# Fitting a nanobody to a YokE-like PH domain

The surface this nanobody covers is mostly beta strand, with a loop and part of a helix alongside. It belongs to a YokE-like PH domain-containing protein from Tetragenococcus, and it mixes aromatic side chains with acids and lysines. All structures and binding effects described here come from prediction, not from laboratory experiments.

The target sequence: MNQSTKIENVINYVKAHDIDFTHSKYVLYGRTGATNASLFLFGGLGALSMKQYIMVLGENYLTLILLSMSGDFKESFTTISYDDIFDISFKKGLITNLFIFHTDNEKIKIRCNKKVIGMHWQSTNMDSCLNHPAIAKYV

The starting nanobody, 113 residues long: QVQLQESGGGLVQPGGSLRLSCAASGTDISTNPMGWYRQAPGKERELVASINTLDKTKYAESVEGRFTISRDNVKNTLYLQMNSLKPEDTAMYYCRDETEDSWGQGTQVTVSS

In silico complex, binder last:
């Protein structure tokens, strides 16, 4: 079951967990961990280091909802106040864009494909997220 | 390729001042958060000062009020103005591009009476 491909399921998860949320245009799929090249060379072992997320840009908080390998929601999410973000870097790529959220304690690197199979909203939402007030001032 | 080259270190008496420079190439420091770090012998490298793309700054408690991080986006150069230097400030100082995770080679600052 690939729950995260439907925006309605994201909205239902957000409501069920009282996640800071303003609009479905501020929802983005992304991942961390191993590169695509390492996944092809090493198969499933490379995949074990990769984490997939739904990123939700709310009014005051960025939330990363953890996904299973099949793209289903897990009962685990991380909320980061925009006040705790020192800077945001955006690196434009050919197929994949990179967001780097610089906090006091760590860097959070989220790779977001410009288009994702089954997530028709991804490319349109990429533009919306770049214009989000909390993001746009840094990028 | 990103290259960062520090300069301006040297020997100075307690209470003195130095200005460190970090000339950058292969990266645009106006779009990346930048930092100065230092490492004294036998100690771990520590953050001294940071500047984000909106010129917001942060400082280690031990240097606040004495050190000033700044940059010149036209020259693509990061600076650290170090005033009221103390023997405890003796270290190798490094600049870092926090987006590219790139380090300079370091410049030695020695504060000795």
């Amino acid at each position: 079951m690939n729950q995260s491909t439907k925006i309605e399921n994201v909205i239902n998860y957000v409501k069920a967990h009282d996640i800071d949320f303003t609009h479905s245009k501020y929802v983005l799929y992304g991942r961390t961990g191993a590169t695509n090249a390492s996944l092809f060379l090493f198969g499933g072992l490379g995949a074990l280091s990769m984490k997939q997320y739904i990123m939700v840009l709310g009014e005051n908080y960025l939330t990363l909802i953890l996904l299973s390998m099949s793209g289903d929601f897990k009962e685990s999410f991380t909320t980061i106040s925009y006040d705790d973000i020192f800077d945001i870097s955006f690196k434009k790529g050919l197929i994949t864009n990179l967001f780097i959220f610089h906090t006091d304690n760590e860097k959070i690197k989220i790779r977001c494909n410009k288009k994702v199979i089954g997530m028709h909203w991804q490319s349109t939402n990429m533009d919306s997220c770049l214009n989000h007030p909390a993001i746009a001032k840094y990028v | 390729q990103v290259q960062l080259q520090e300069s301006g270190g040297g020997l100075v008496q307690p209470g003195g001042s130095l200005r460190l420079s970090c000339a950058a190439s292969g990266t645009d420091i106006s779009t990346n958060p930048m930092g100065w770090y230092r490492q004294a012998p036998g100690k771990e490298r520590e953050l001294v000062a940071s500047i984000n793309t909106l010129d917001k700054t942060k400082y280690a408690e031990s240097v606040e009020g004495r050190f000033t991080i700044s940059r010149d986006n036209v020259k693509n150069t990061l600076y650290l103005q170090m005033n009221s230097l103390k023997p405890e400030d003796t270290a190798m100082y490094y600049c870092r591009d926090e987006t590219e995770d790139s380090w300079g080679q370091g410049t030695q600052v020695t504060v000795s009476s």

Residues are numbered sequentially along each chain, without an antibody numbering scheme. In each round, a script makes substitutions in the reference, meaning the best binder so far, and the result is compared with it. The binder's three recognition loops are CDR1, CDR2 and CDR3.

## 1. What does p.Thr99Asp do?

The modelled interaction gets much weaker, and the starting design remains the reference. Thr99, in CDR3, hydrogen-bonds to target Ser89 and rests against target Lys91. With aspartate there, no reliable binding arrangement emerges. An acid near a lysine looks attractive, but binder residues 98, 100 and 101 are already acidic, so another may crowd the loop with negative charge.

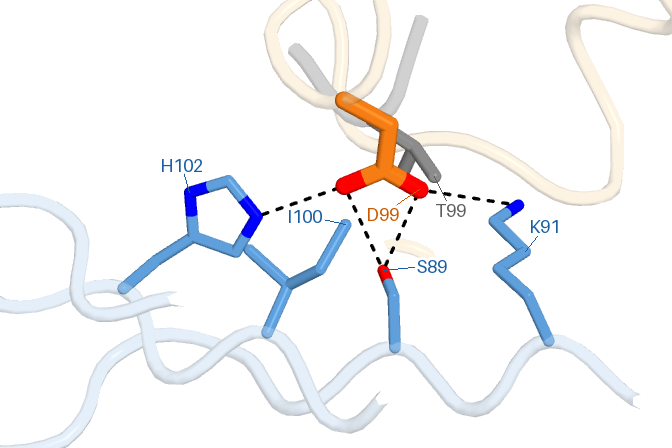
The p.Thr99Asp site beside Ser89, Lys91, Ile100 and His102, with the old side chain gray, the new one orange and target residues blue. Each close-up shows one of several predicted models, with close polar atoms joined by dashes; the text follows the consensus of the predictions, so the two can differ.

## 2. How does p.Thr53Ser fare?

Predicted affinity is higher, making this the new reference. In CDR2, serine keeps the backbone and side-chain hydrogen bonds that threonine makes to target Asp87, while giving up the packing against it. The hydroxyl appears to be the useful part, and it may settle more easily without threonine's methyl group.

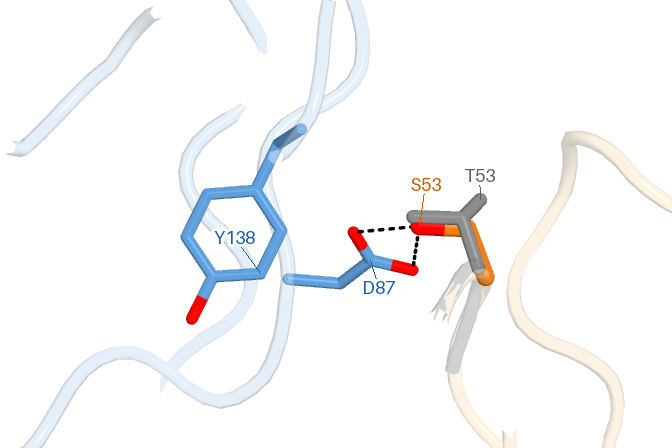
The p.Thr53Ser site with target Asp87 and Tyr138.

## 3. What follows from p.Ser50Pro + p.Asn52Ser + p.Leu54Tyr + p.Glu100Gln?

The combination is computed to be strongly unfavorable and is dropped. In the reference, Ser50 and Asn52 lie against target Phe86, with Asn52 also hydrogen-bonding to its backbone. Leu54 meets target Tyr138, and Glu100 forms a salt bridge with target Lys91. The variant cannot be placed with confidence. Proline could distort the CDR2 strand, and serine may fall short of asparagine's reach, but neither can be singled out.

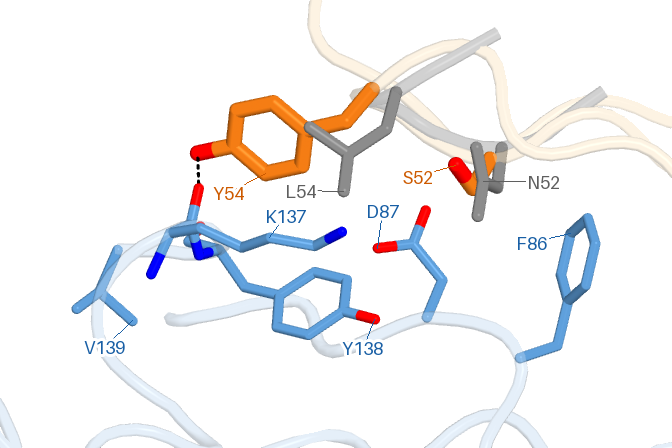
The p.Asn52Ser and p.Leu54Tyr sites with target Phe86, Asp87, Lys137, Tyr138 and Val139.

## 4. Where does p.Lys58Arg + p.Thr99Asp + p.Glu100Tyr lead?

Predicted affinity is about the same, so the reference stays. Arg58 preserves lysine's contacts. Asp99 hydrogen-bonds to target Ser89 and His102, lies against target Ile100 and forms a salt bridge with target Lys91. Tyr100 packs against that lysine in place of glutamate's charge pairing, and binder Asn32 gains a hydrogen bond to it. Binder Glu98 stops packing against target Lys107.

Aspartate is tolerated here, unlike in round 1, perhaps because the neighboring acid at binder position 100 is gone.

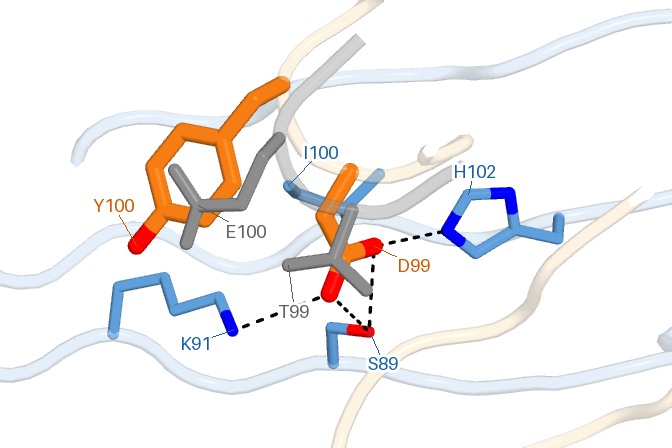
The p.Thr99Asp and p.Glu100Tyr sites with target Ser89, Lys91, Ile100 and His102.

## 5. What about p.Lys58Arg alone?

The modelled interaction is essentially unchanged, and the substitution is not kept. Both lysine and arginine offer a long stem to target Phe86 and a positive tip to target Asp104, which probably makes them interchangeable at this CDR2 position. Elsewhere, binder Thr99 loses its packing against target Lys91.

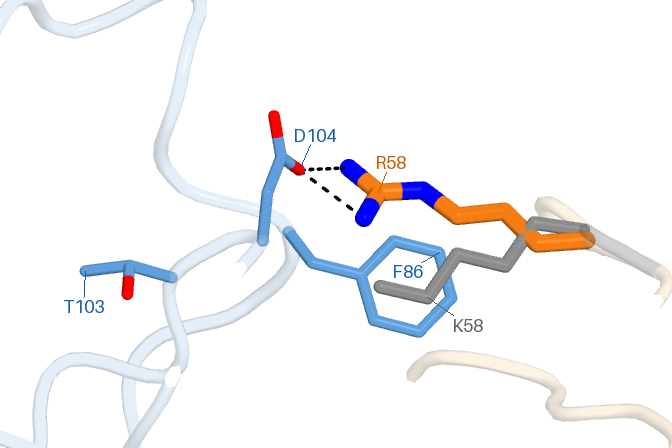
The p.Lys58Arg site with target Phe86, Thr103 and Asp104.

## 6. How does the binder respond to p.Ser50Asn + p.Arg96His + p.Glu98Val + p.Asp101Ser?

Predicted affinity is far lower, and the reference holds. Before the change, Glu98 forms a salt bridge with target Lys107, and Asp101 pairs with target Lys107 and Lys109. Afterwards, no dependable complex is predicted. Removing these CDR3 acids plausibly outweighs any relief from moving Arg96's positive charge away from target Lys107, though Asn50 beside target Phe86 could also contribute.

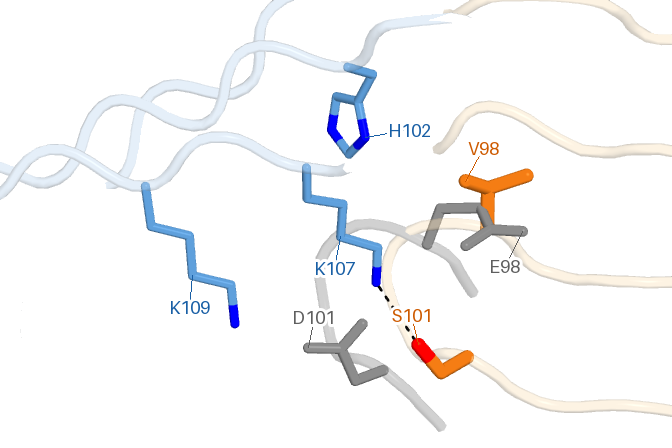
The p.Glu98Val and p.Asp101Ser sites with target His102, Lys107 and Lys109.

## 7. What comes of p.Asp55Gly + p.Lys58Arg + p.Thr99Asp + p.Glu100Tyr?

The modelled interaction gets stronger, and all four substitutions enter the reference. The contacts largely repeat round 4, with Asp99 engaging target Ser89, Lys91, Ile100 and His102, although Tyr100 now only grazes the lysine.

The sole sequence difference from that round is Gly55, which points to it as the source of the gain in this background. Neither aspartate nor glycine contacts the target consistently, so contacts do not explain the result. Glycine may let CDR2 turn more comfortably.

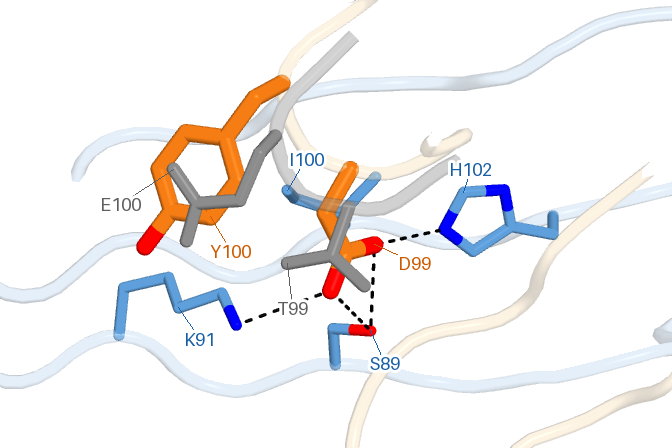
The p.Thr99Asp and p.Glu100Tyr sites among target Ser89, Lys91, Ile100 and His102.

## 8. Does p.Thr31Ser change anything?

The substitution is computed to be roughly neutral and is set aside. Thr31, in CDR1, only brushes target Ser89, and serine makes no lasting contact. There seems to be little at stake in this peripheral methyl group.

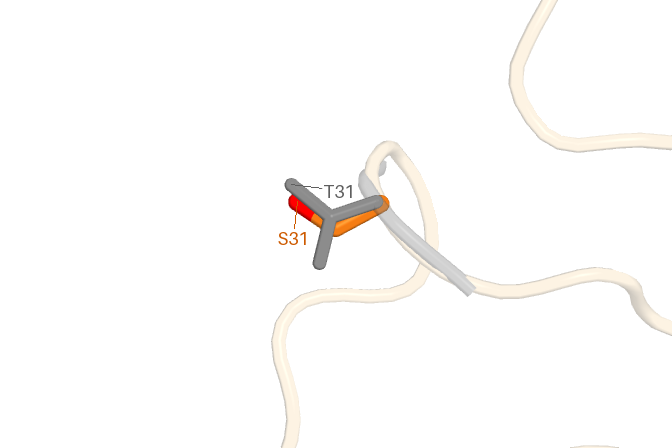
The p.Thr31Ser site, with no target residue near enough to be drawn.

## 9. What happens with p.Pro33Leu + p.Leu54Tyr + p.Glu98Ala + p.Asp99Asn?

The modelled interaction becomes far weaker, leaving the reference as it is. Pro33, in CDR1, normally sits against target Asp87 and His102, and Leu54 against target Lys137 and Tyr138. Glu98 hydrogen-bonds to target Lys107 through its backbone, while Asp99 pairs with target Lys91. The variant has no trustworthy placement. Bulkier residues at 33 and 54 may not fit, and CDR3 also loses negative charge, so the cause stays open.

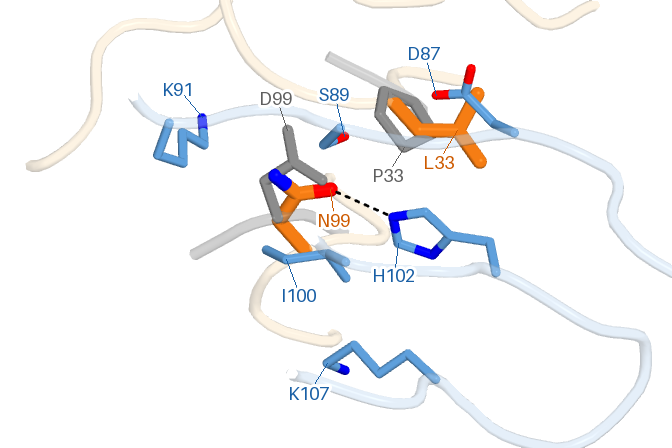
The p.Asp99Asn and p.Pro33Leu sites with target Asp87, Ser89, Lys91, Ile100, His102 and Lys107.

## 10. How does p.Pro33Ile + p.Ile51Val + p.Glu98Arg + p.Asp101Gly turn out?

This set is computed to be highly unfavorable and is discarded. Again the prediction settles on no convincing complex. Ile51 has only a glancing contact with target Phe86 to lose. Likelier causes are replacing the compact Pro33, removing Asp101's salt bridges to target Lys107 and Lys109, and putting a positive Arg98 near those lysines, though none is tested separately.

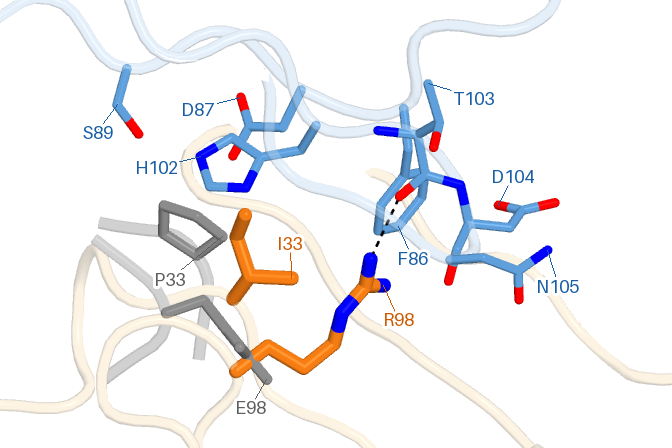
The p.Pro33Ile and p.Glu98Arg sites with target residues including Phe86, Asp87, Ser89, His102 and Asp104.

## 11. What is the effect of p.Leu54Gly?

Predicted affinity falls sharply, so leucine stays. Its side chain nestles against Lys137 and Tyr138 in the target helix, whereas glycine makes no stable contact. Because this is a lone substitution, it is good evidence that the nonpolar packing matters, although a second consecutive glycine might also loosen CDR2.

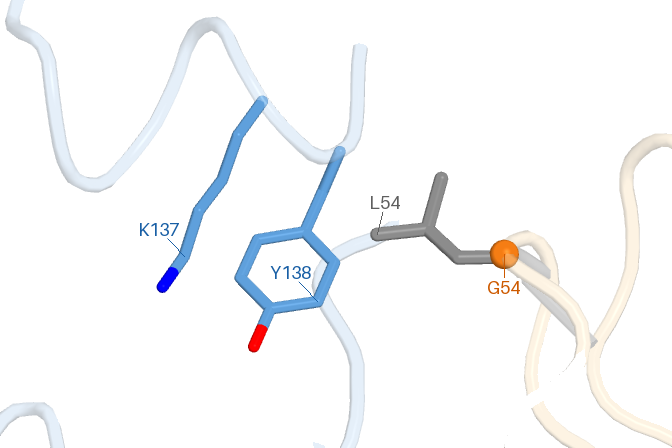
The p.Leu54Gly site with target Lys137 and Tyr138.

## 12. What does p.Ile29Phe + p.Thr31Ser + p.Asp99Asn bring?

Predicted affinity is higher, and this variant becomes the reference. Asn99 retains aspartate's hydrogen bonds to target Ser89 and His102 and its packing against target Lys91 and Ile100. It gives up the salt bridge to the lysine, which now pairs with Asp28 in CDR1.

Position 29 has no persistent target contact before or after, and Ser31 only skims target Ser89 and Lys91. Since Ser31 alone is neutral in round 8, Phe29, Asn99 or the combination is the likelier source of the gain.

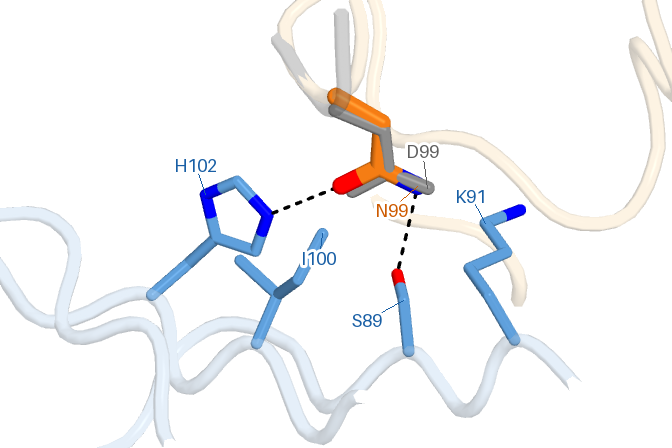
The p.Asp99Asn site with target Ser89, Lys91, Ile100 and His102.

## 13. Where does p.Ser50Leu + p.Ser53Asn + p.Tyr100Met leave the design?

The modelled interaction weakens greatly, and none of the three is kept. Leu50 still meets target Phe86, while Met100 loses tyrosine's faint touch on target Lys91. Asn53 keeps the backbone hydrogen bond to target Asp87 but loses the side-chain one. That is the clearest structural loss and fits a preference for a small hydroxyl, though the other substitutions may share the blame.

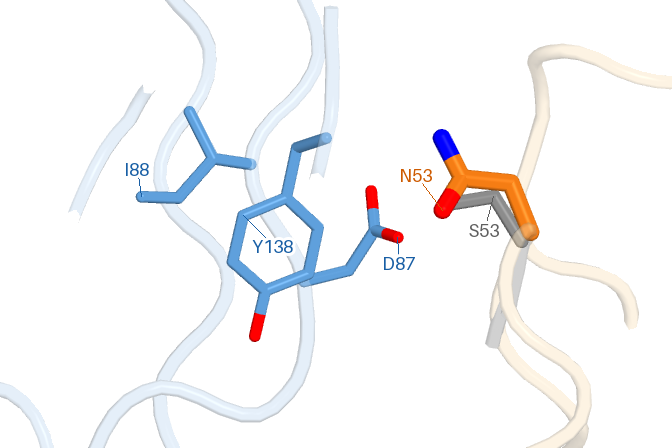
The p.Ser53Asn site with target Asp87, Ile88 and Tyr138.

## 14. What results from p.Asn99Gln?

Predicted affinity is much lower, so asparagine remains. Glutamine still hydrogen-bonds to target Ser89 and His102 and adds a backbone hydrogen bond to target Lys107, but it no longer packs against target Lys91 and Ile100. The extra methylene probably shifts the loop out of a snug fit, a cost the added bond does not repay.

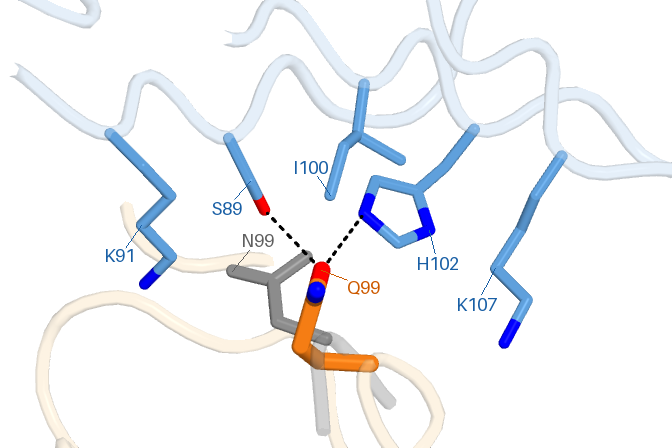
The p.Asn99Gln site with target Ser89, Lys91, Ile100, His102 and Lys107.

## 15. How does p.Asp28Val + p.Ser50Asn + p.Ile51Val compare?

The trio is computed to be unfavorable, and the reference is retained. Asn50 still lies against target Phe86, and Val51 grazes it as isoleucine does. Val28, however, cannot form aspartate's salt bridge with target Lys91 and loses contact. This is a plausible cause, but the round does not isolate it.

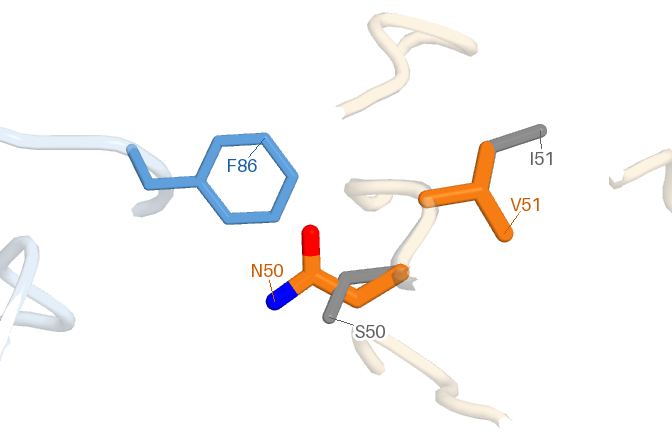
The p.Ser50Asn and p.Ile51Val sites with target Phe86.

## What does this target want from a binder?

The best design comes from round 12. It carries p.Ile29Phe + p.Thr31Ser + p.Thr53Ser + p.Asp55Gly + p.Lys58Arg + p.Thr99Asn + p.Glu100Tyr, and its modelled interaction is far stronger than the starting one, with a confidently predicted interface.

The final sequence: QVQLQESGGGLVQPGGSLRLSCAASGTDFSSNPMGWYRQAPGKERELVASINSLGKTRYAESVEGRFTISRDNVKNTLYLQMNSLKPEDTAMYYCRDENYDSWGQGTQVTVSS

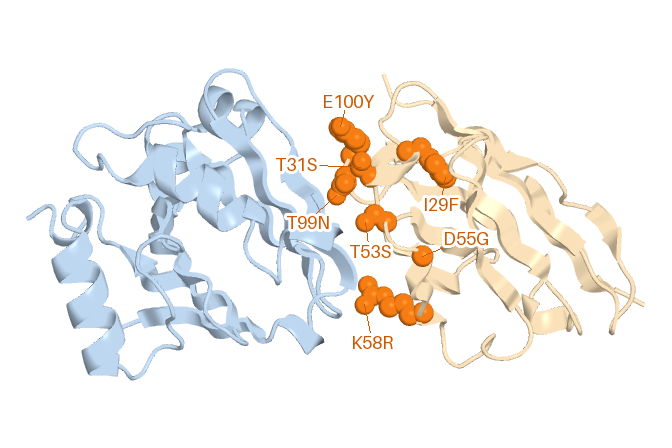
The whole final complex, with the target pale blue, the binder pale orange and side chains that differ from the start as orange spheres.

In CDR2, the predictions favor surrounding target Phe86 with Ser50, Asn52, Lys56 and a long, positive residue at 58 that also reaches target Asp104. They favor a small hydroxyl at 53 for target Asp87, leucine at 54 against the target helix, and glycine at 55.

In CDR3, they favor a short polar side chain at 99 that can hydrogen-bond to target Ser89 and His102 while staying packed against the strands. The best design also keeps Glu98's backbone bond and Asp101's salt bridge to target Lys107. From CDR1, Pro33 rests on target Asp87 and His102, while Asp28 and Asn32 hold target Lys91.

The clearest things to avoid, by these predictions, are glycine at binder position 54, glutamine at 99, and aspartate at 99 while Glu100 remains. Replacing Pro33 or Ser50, or stripping acids from 28, 98 and 101, also looks risky, though that evidence comes only from combined substitutions.